The target is an archaeal topoisomerase; the sequence shown may be one domain of it.

Target sequence: MFEDWDEWIRSLKKDSKEKLILVEGKKDKKALTMLGIRPEAIITLKGKAMFKIVEEIVDYGKECIILFDLDKKGKELYAEISKLLRRFGIKVDNRYRNFLFKTKLRQIEGILHYLKTIEA

Starting binder sequence: SEERRERVEALDRGLPRAFLAMLDGVEAAGVPLTPAEVREAYDRFREETGVDDELEAELEALEQ

Every structure and every outcome below is a computed estimate, not a measurement, and would need experiments to confirm it.

## Round 1: V38→Y

Q: Could V38→Y, a substitution in the binder's middle helix, give the starting design a tighter hold on the target?

A: No, a much looser hold is predicted, so the starting design remains the best design so far. V38 rests against the target's R87 and F88. The model finds no trustworthy placement for Y38, so its new contacts can't be read. A likely reason is size: tyrosine is far bulkier than valine, and the space beside R87 and F88 may not admit it.

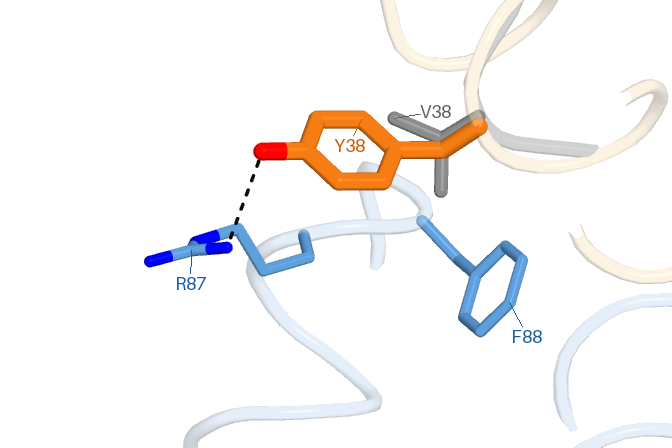
Close-up of V38→Y, with the old side chain in gray, the new one in orange and the target's R87 and F88 in blue. The close-ups each come from a single predicted structure, whose polar contacts are dashed; the text goes by what most predictions agree on, which may be fewer bonds.

## Round 2: Y42→I with L59→M

Q: Tag the variant carrying Y42→I (middle helix) and L59→M (last helix) with one of: better, worse, tie.

A: Worse, by a wide predicted margin, and it is not carried forward. Y42 lies against the target's F51, E55 and F88 and hydrogen-bonds to E55, while L59 touches the target's A49. Neither new side chain gets a reliable placement. Isoleucine has no aromatic ring to set beside F51 and F88 and no hydroxyl for E55, which may be part of the problem. The two substitutions came together, so their shares can't be separated.

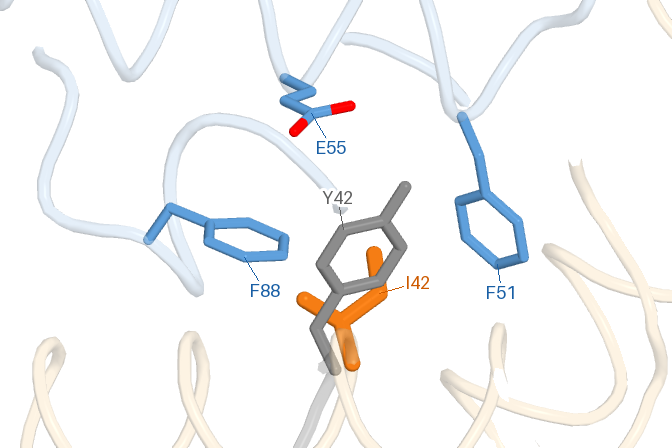
Close-up of Y42→I beside the target's F51, E55 and F88.

## Round 3: R17→H with Y42→N

Q: Describe the binding consequence of combining R17→H (first helix) and Y42→N (middle helix).

A: Decline, and a large one by prediction; the starting design stays in place. R17 forms a salt bridge with the target's E80, and Y42 has the contacts described in round 2. The model can't place either replacement with confidence. Asparagine is small and polar, a doubtful partner for the aromatic F51 and F88, and histidine carries a full positive charge less dependably than arginine. Either change, or both, could be responsible.

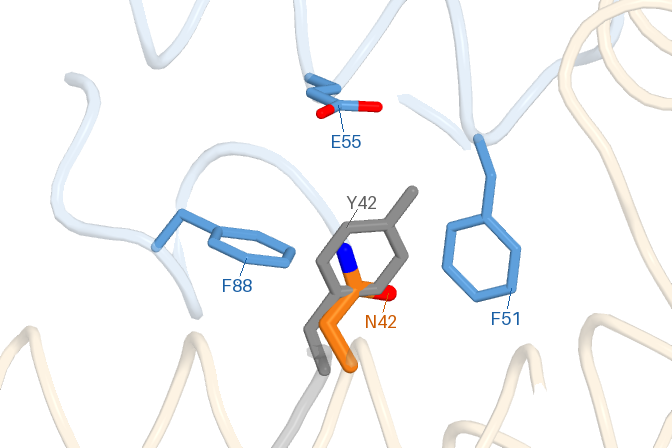
Close-up of Y42→N, laid onto the earlier design's pose, with the target's F51, E55 and F88.

## Round 4: D12→I, R39→V and E56→L

Q: Could D12→I, R39→V and E56→L, one substitution in each binder helix, together give a tighter hold on the target?

A: No, the predicted hold is much looser, and the best design so far is unchanged. D12 and E56 had hydrogen-bonded to the target's backbone at M50 and A49. In their place, I12 only grazes A49, and L56 only grazes A49 and K52. V39 still touches F88 but loses R39's salt bridges to the target's E55 and D59. Oily side chains can't replace these polar and charged links, a plausible reason for the drop, though the trio can't be untangled.

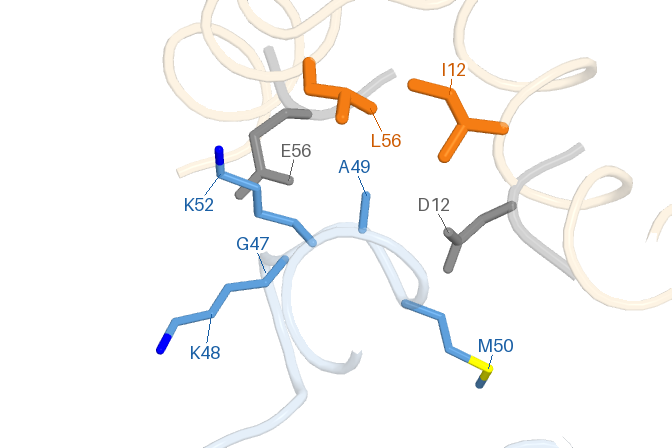
Close-up of D12→I and E56→L near the target's G47, K48, A49, M50 and K52.

## Round 5: D24→Y

Q: Tag the D24→Y variant, altered in the first helix, with one of: better, worse, tie.

A: Worse, and far worse by prediction, so it is set aside. D24 makes a salt bridge with the target's R87. Y24 has no dependable placement in the model, so what it touches is unknown. The likely reason is charge: tyrosine is neutral and can't restore the pairing with a positive arginine. This substitution was tried alone, so the predicted loss belongs to it.

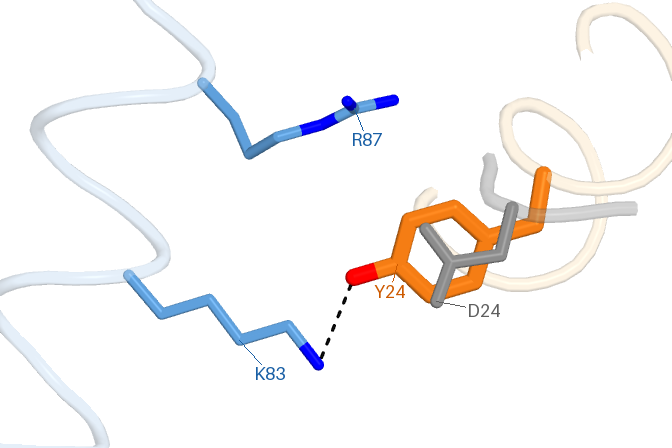
Close-up of D24→Y beside the target's K83 and R87.

## Round 6: D24→W, P35→N and F45→V

Q: Describe the binding consequence of D24→W (first helix) with P35→N and F45→V (middle helix).

A: Decline, again predicted to be large, and the best design so far stands. Before the change, D24 pairs with the target's R87, P35 touches F88 and G89, and F45 lies against F51. None of the three replacements is placed reliably. Tryptophan, like tyrosine in round 5, lacks the negative charge that suits R87. Valine also offers F51 less surface than phenylalanine. How much each substitution contributes remains open.

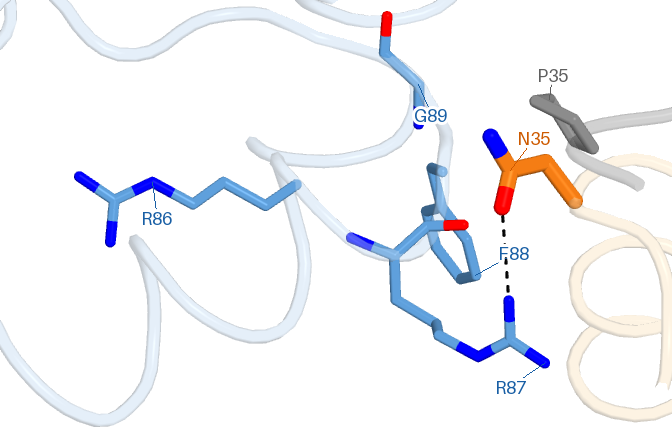
Close-up of P35→N near the target's R86, R87, F88 and G89.

## Round 7: Y42→F, D52→E and E63→Y

Q: Could Y42→F (middle helix) with D52→E and E63→Y (last helix) give the binder a tighter hold on the target?

A: Yes, a tighter hold is predicted, and this variant becomes the best design so far. F42 gives up the hydrogen bond to the target's E55 but keeps its contacts with F51, E55 and F88 and adds V54. E52 now touches F51 and K52, where D52 had no steady contact. Y63 meets K46 and G47, just as E63 did. An oily aromatic ring suits the surface around F51 and F88, which may help, but the three substitutions share the credit.

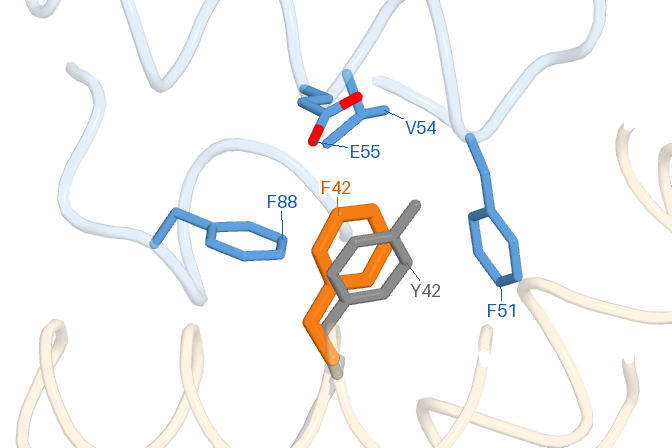
Close-up of Y42→F with the target's F51, V54, E55 and F88.

## Round 8: P16→G

Q: Tag the P16→G variant, altered in the first helix, with one of: better, worse, tie.

A: Better, by prediction, and it is carried forward as the best design so far. The contacts don't explain why. P16 lay against the target's M50, F51 and L84, whereas G16, with no side chain to offer, merely brushes F51 and L84. Elsewhere, the binder's R13 gains contact with M50, while L59 loses A49. As a lone substitution, P16→G does own the predicted gain, even though its cause is unclear.

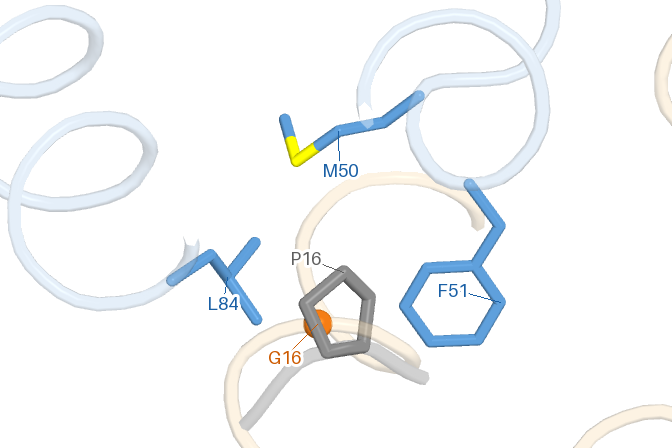
Close-up of P16→G near the target's M50, F51 and L84.

## Round 9: L20→F

Q: Describe the binding consequence of the L20→F variant, altered in the first helix.

A: Decline, and a large one in the model, so round 8's design is kept. L20 touches the target's K83 and L84. F20 holds both and adds R87, so its own contacts look richer. The cost appears nearby: the binder's R13 loses its salt bridge to E76 and its contact with L77, and L15 loses F51. Perhaps the larger ring fits only by disturbing its neighbors.

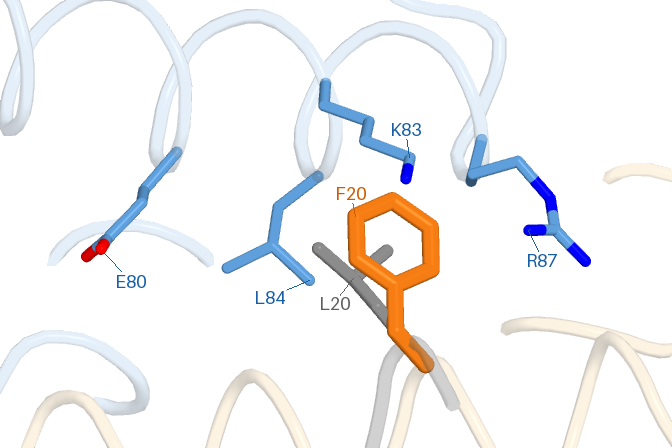
Close-up of L20→F with the target's E80, K83, L84 and R87.

## Round 10: L20→D, F42→L and Y63→E

Q: Could L20→D (first helix), F42→L (middle helix) and Y63→E (last helix) give the binder a tighter hold on the target?

A: No, a far looser hold is predicted, and the trio is dropped. D20 gains a salt bridge with the target's R87, along with a hydrogen bond from its own backbone to R87. L42 keeps F51 and F88 but loses V54 and E55. E63, a return to the starting residue, touches K46 and G47 as Y63 did. Leucine lacks phenylalanine's aromatic ring, and aspartate is a poor match for oily L84; either could outweigh the new charge pair.

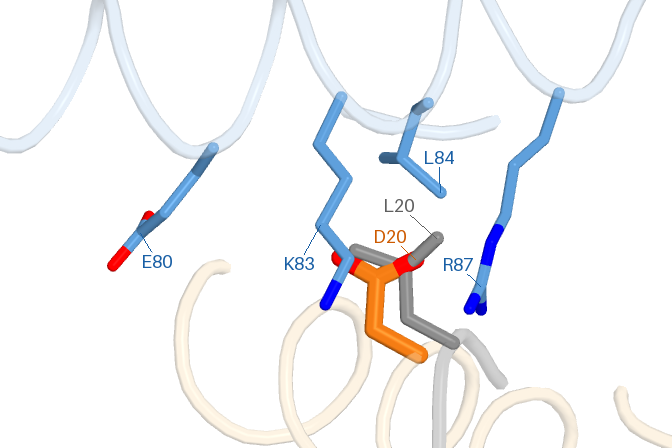
Close-up of L20→D with the target's E80, K83, L84 and R87.

## Round 11: V38→F

Q: Tag the V38→F variant, altered in the middle helix, with one of: better, worse, tie.

A: Worse, by a large predicted margin, and not adopted. F38 touches the same target residues as V38, namely R87 and F88. The losses fall elsewhere: the binder's R13 drops its salt bridges to E76 and E80, and F19 loses F88, while D24 gains a salt bridge with K83. As with tyrosine in round 1, the added bulk of an aromatic ring is the probable trouble.

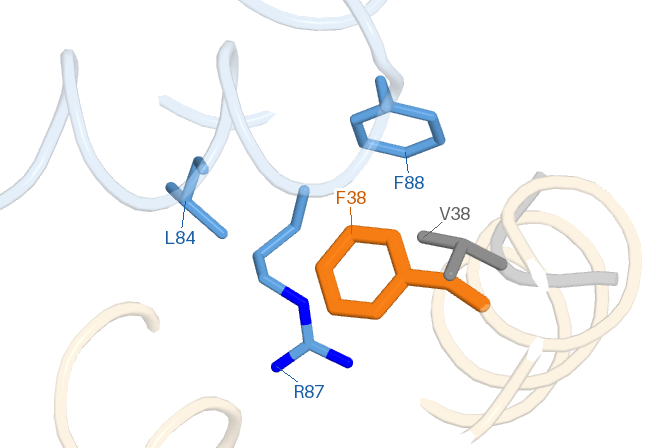
Close-up of V38→F beside the target's L84, R87 and F88.

## Round 12: E9→D, R39→H and E52→R

Q: Describe the binding consequence of E9→D (first helix), R39→H (middle helix) and E52→R (last helix).

A: Decline, predicted to be large, leaving the best design so far as it was. E9's salt bridge with the target's K73 disappears, and D9 has no steady contact. H39 still touches F88 but loses the salt bridges to E55 and D59. R52 leaves K52 for F51 and a new salt bridge with E55. The variant gives up several charge pairs and gains one, a reasonable explanation for the trio as a whole but not for any single member.

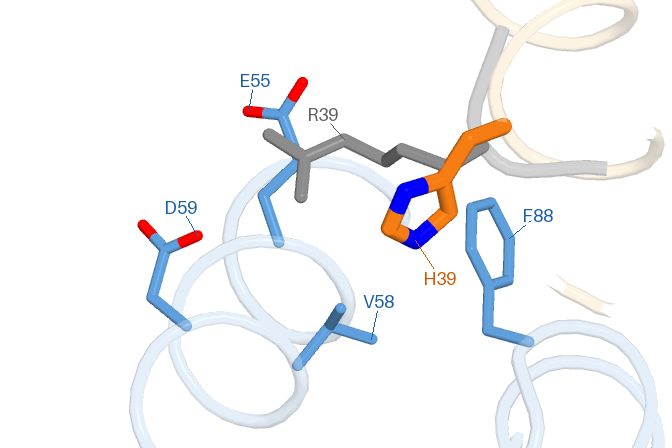
Close-up of R39→H near the target's E55, V58, D59 and F88.

## Round 13: D12→N, F42→L and E56→L

Q: Could D12→N, F42→L and E56→L, one substitution per binder helix, give a tighter hold on the target?

A: No, the hold is predicted to be looser, a plain loss this time, and the variant is left behind. N12 keeps its hydrogen bond to the target's backbone at M50 and adds one at K48. L42 loses V54 and E55, as in round 10. L56 retains only K52, giving up E56's salt bridge there, its hydrogen bond to A49's backbone and its contact with K48. Leucine's inability to make polar links probably matters, but the blame is shared.

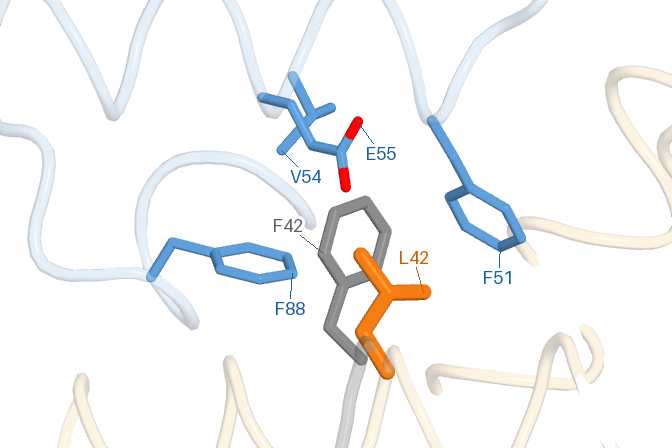
Close-up of F42→L with the target's F51, V54, E55 and F88.

## Round 14: E56→Q with E60→S

Q: Tag the variant carrying E56→Q and E60→S, both in the last helix, with one of: better, worse, tie.

A: Better, by prediction, and it becomes the best design so far. Q56 gives up E56's salt bridge with the target's K52 but hydrogen-bonds to the backbone of both G47 and A49. The binder's E52 picks up a salt bridge with K52 instead. S60, like E60, only skims G47. A neutral side chain that can still hydrogen-bond seems to suit this loop, though the two substitutions weren't tested apart.

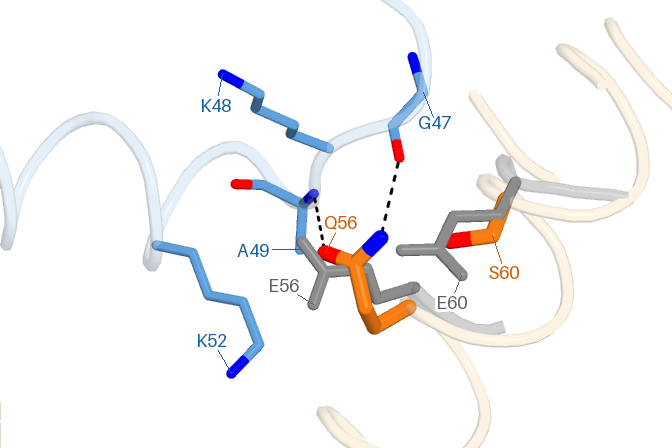
Close-up of E56→Q and E60→S near the target's G47, K48, A49 and K52.

## Round 15: V38→L with L55→I

Q: Describe the binding consequence of V38→L (middle helix) with L55→I (last helix).

A: None, or nearly so, in the prediction, and round 14's design is kept. L38 touches the target's R87 and F88 just as V38 did, and I55 stays at the fringe of A49 like L55. Small shifts elsewhere go both ways: the binder's L59 gains K48, while R39 loses its contact with F88. Both swaps exchange one oily, non-aromatic side chain for another, which fits the small effect.

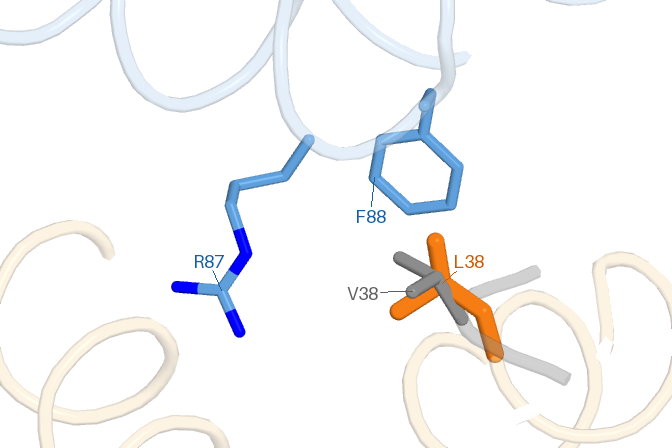
Close-up of V38→L beside the target's R87 and F88.

## Round 16: R13→W

Q: Could R13→W, a substitution in the first helix, give the binder a tighter hold on the target?

A: No, the hold is predicted to stay similar, and the best design so far is retained. R13 makes salt bridges with the target's E76 and E80 and touches L77. W13 loses those charge pairs but spreads over L45, M50, L77, E80 and I81. Oily contact may roughly repay the lost charge pairing here. The binder's F19 also loses F51.

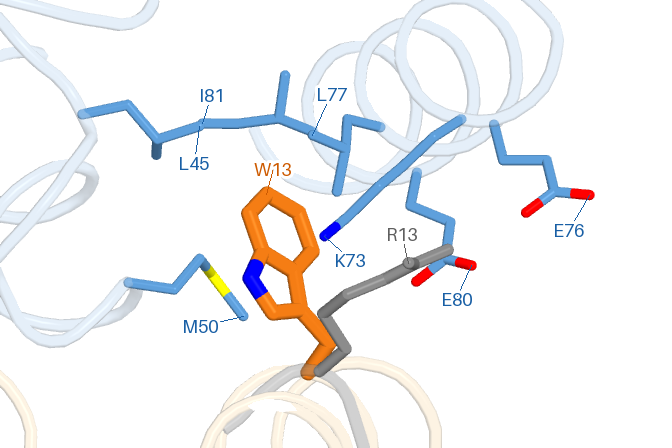
Close-up of R13→W with the target's L45, M50, K73, E76, L77, E80 and I81.

## Round 17: L20→D with Y63→Q

Q: Tag the variant carrying L20→D (first helix) and Y63→Q (last helix) with one of: better, worse, tie.

A: Worse, a plain predicted loss, so it goes no further. D20 forms salt bridges with the target's K83 and R87, and its backbone hydrogen-bonds to R87, but contact with L84 is gone. Q63 keeps K46 and G47 and adds a hydrogen bond to K46's backbone. Meanwhile, the binder's F19 loses F88, and E52 loses its salt bridge with K52. New charge pairs may not repay the lost oily contact, though the pair leaves this unproven.

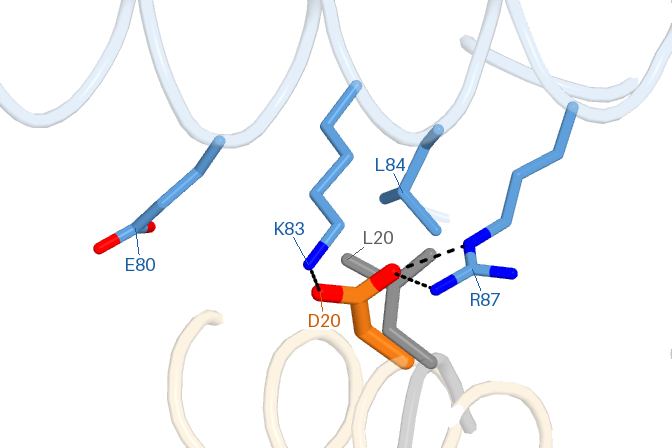
Close-up of L20→D with the target's E80, K83, L84 and R87.

## What this target wants from a binder

The overall best is the design from round 14, predicted to bind far better than the starting design. It carries P16→G, Y42→F, D52→E, E56→Q, E60→S and E63→Y.

Final binder sequence: SEERRERVEALDRGLGRAFLAMLDGVEAAGVPLTPAEVREAFDRFREETGVEDELQAELSALYQ

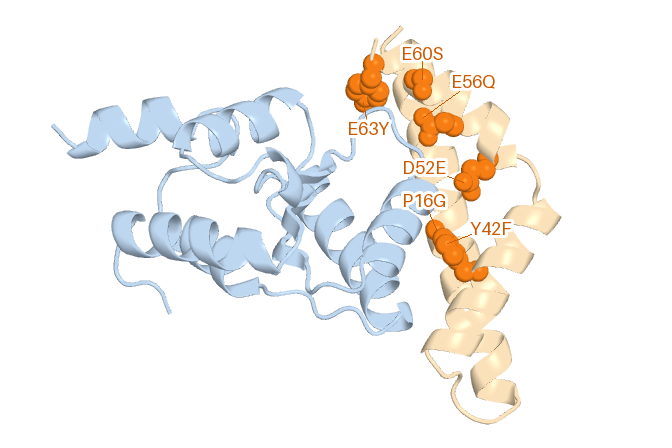
The whole final complex, with the target in pale blue, the binder in pale orange and the side chains that differ from the start as orange spheres.

The predictions favor an oily patch flanked by charge pairs. At 42, facing the target's F51 and F88, they favor phenylalanine; isoleucine, asparagine and leucine all appeared in losing variants, though always with other substitutions. At 38, valine or leucine looks suitable, while the bulkier tyrosine and phenylalanine each lose heavily alone. At 20, leucine is the safe choice: phenylalanine fails alone, and aspartate loses in both combinations despite its new salt bridges.

Around that patch, charge should oppose charge. Position 24 favors a negative side chain facing R87, and R39 probably earns its place by pairing with E55 and D59, though it was changed only in groups. R13 is more tolerant, since tryptophan ties with it.

At the loop from K46 to A49, position 56 appears to want a side chain that can hydrogen-bond to the target's backbone. Glutamine sits in a winning pair, and leucine in two losing trios. Glycine at 16 is favored for reasons the contacts don't show. Above all, the predictions advise against adding bulk at 20 or 38, or trading a working charge pair for a neutral side chain without enough new contact to repay it.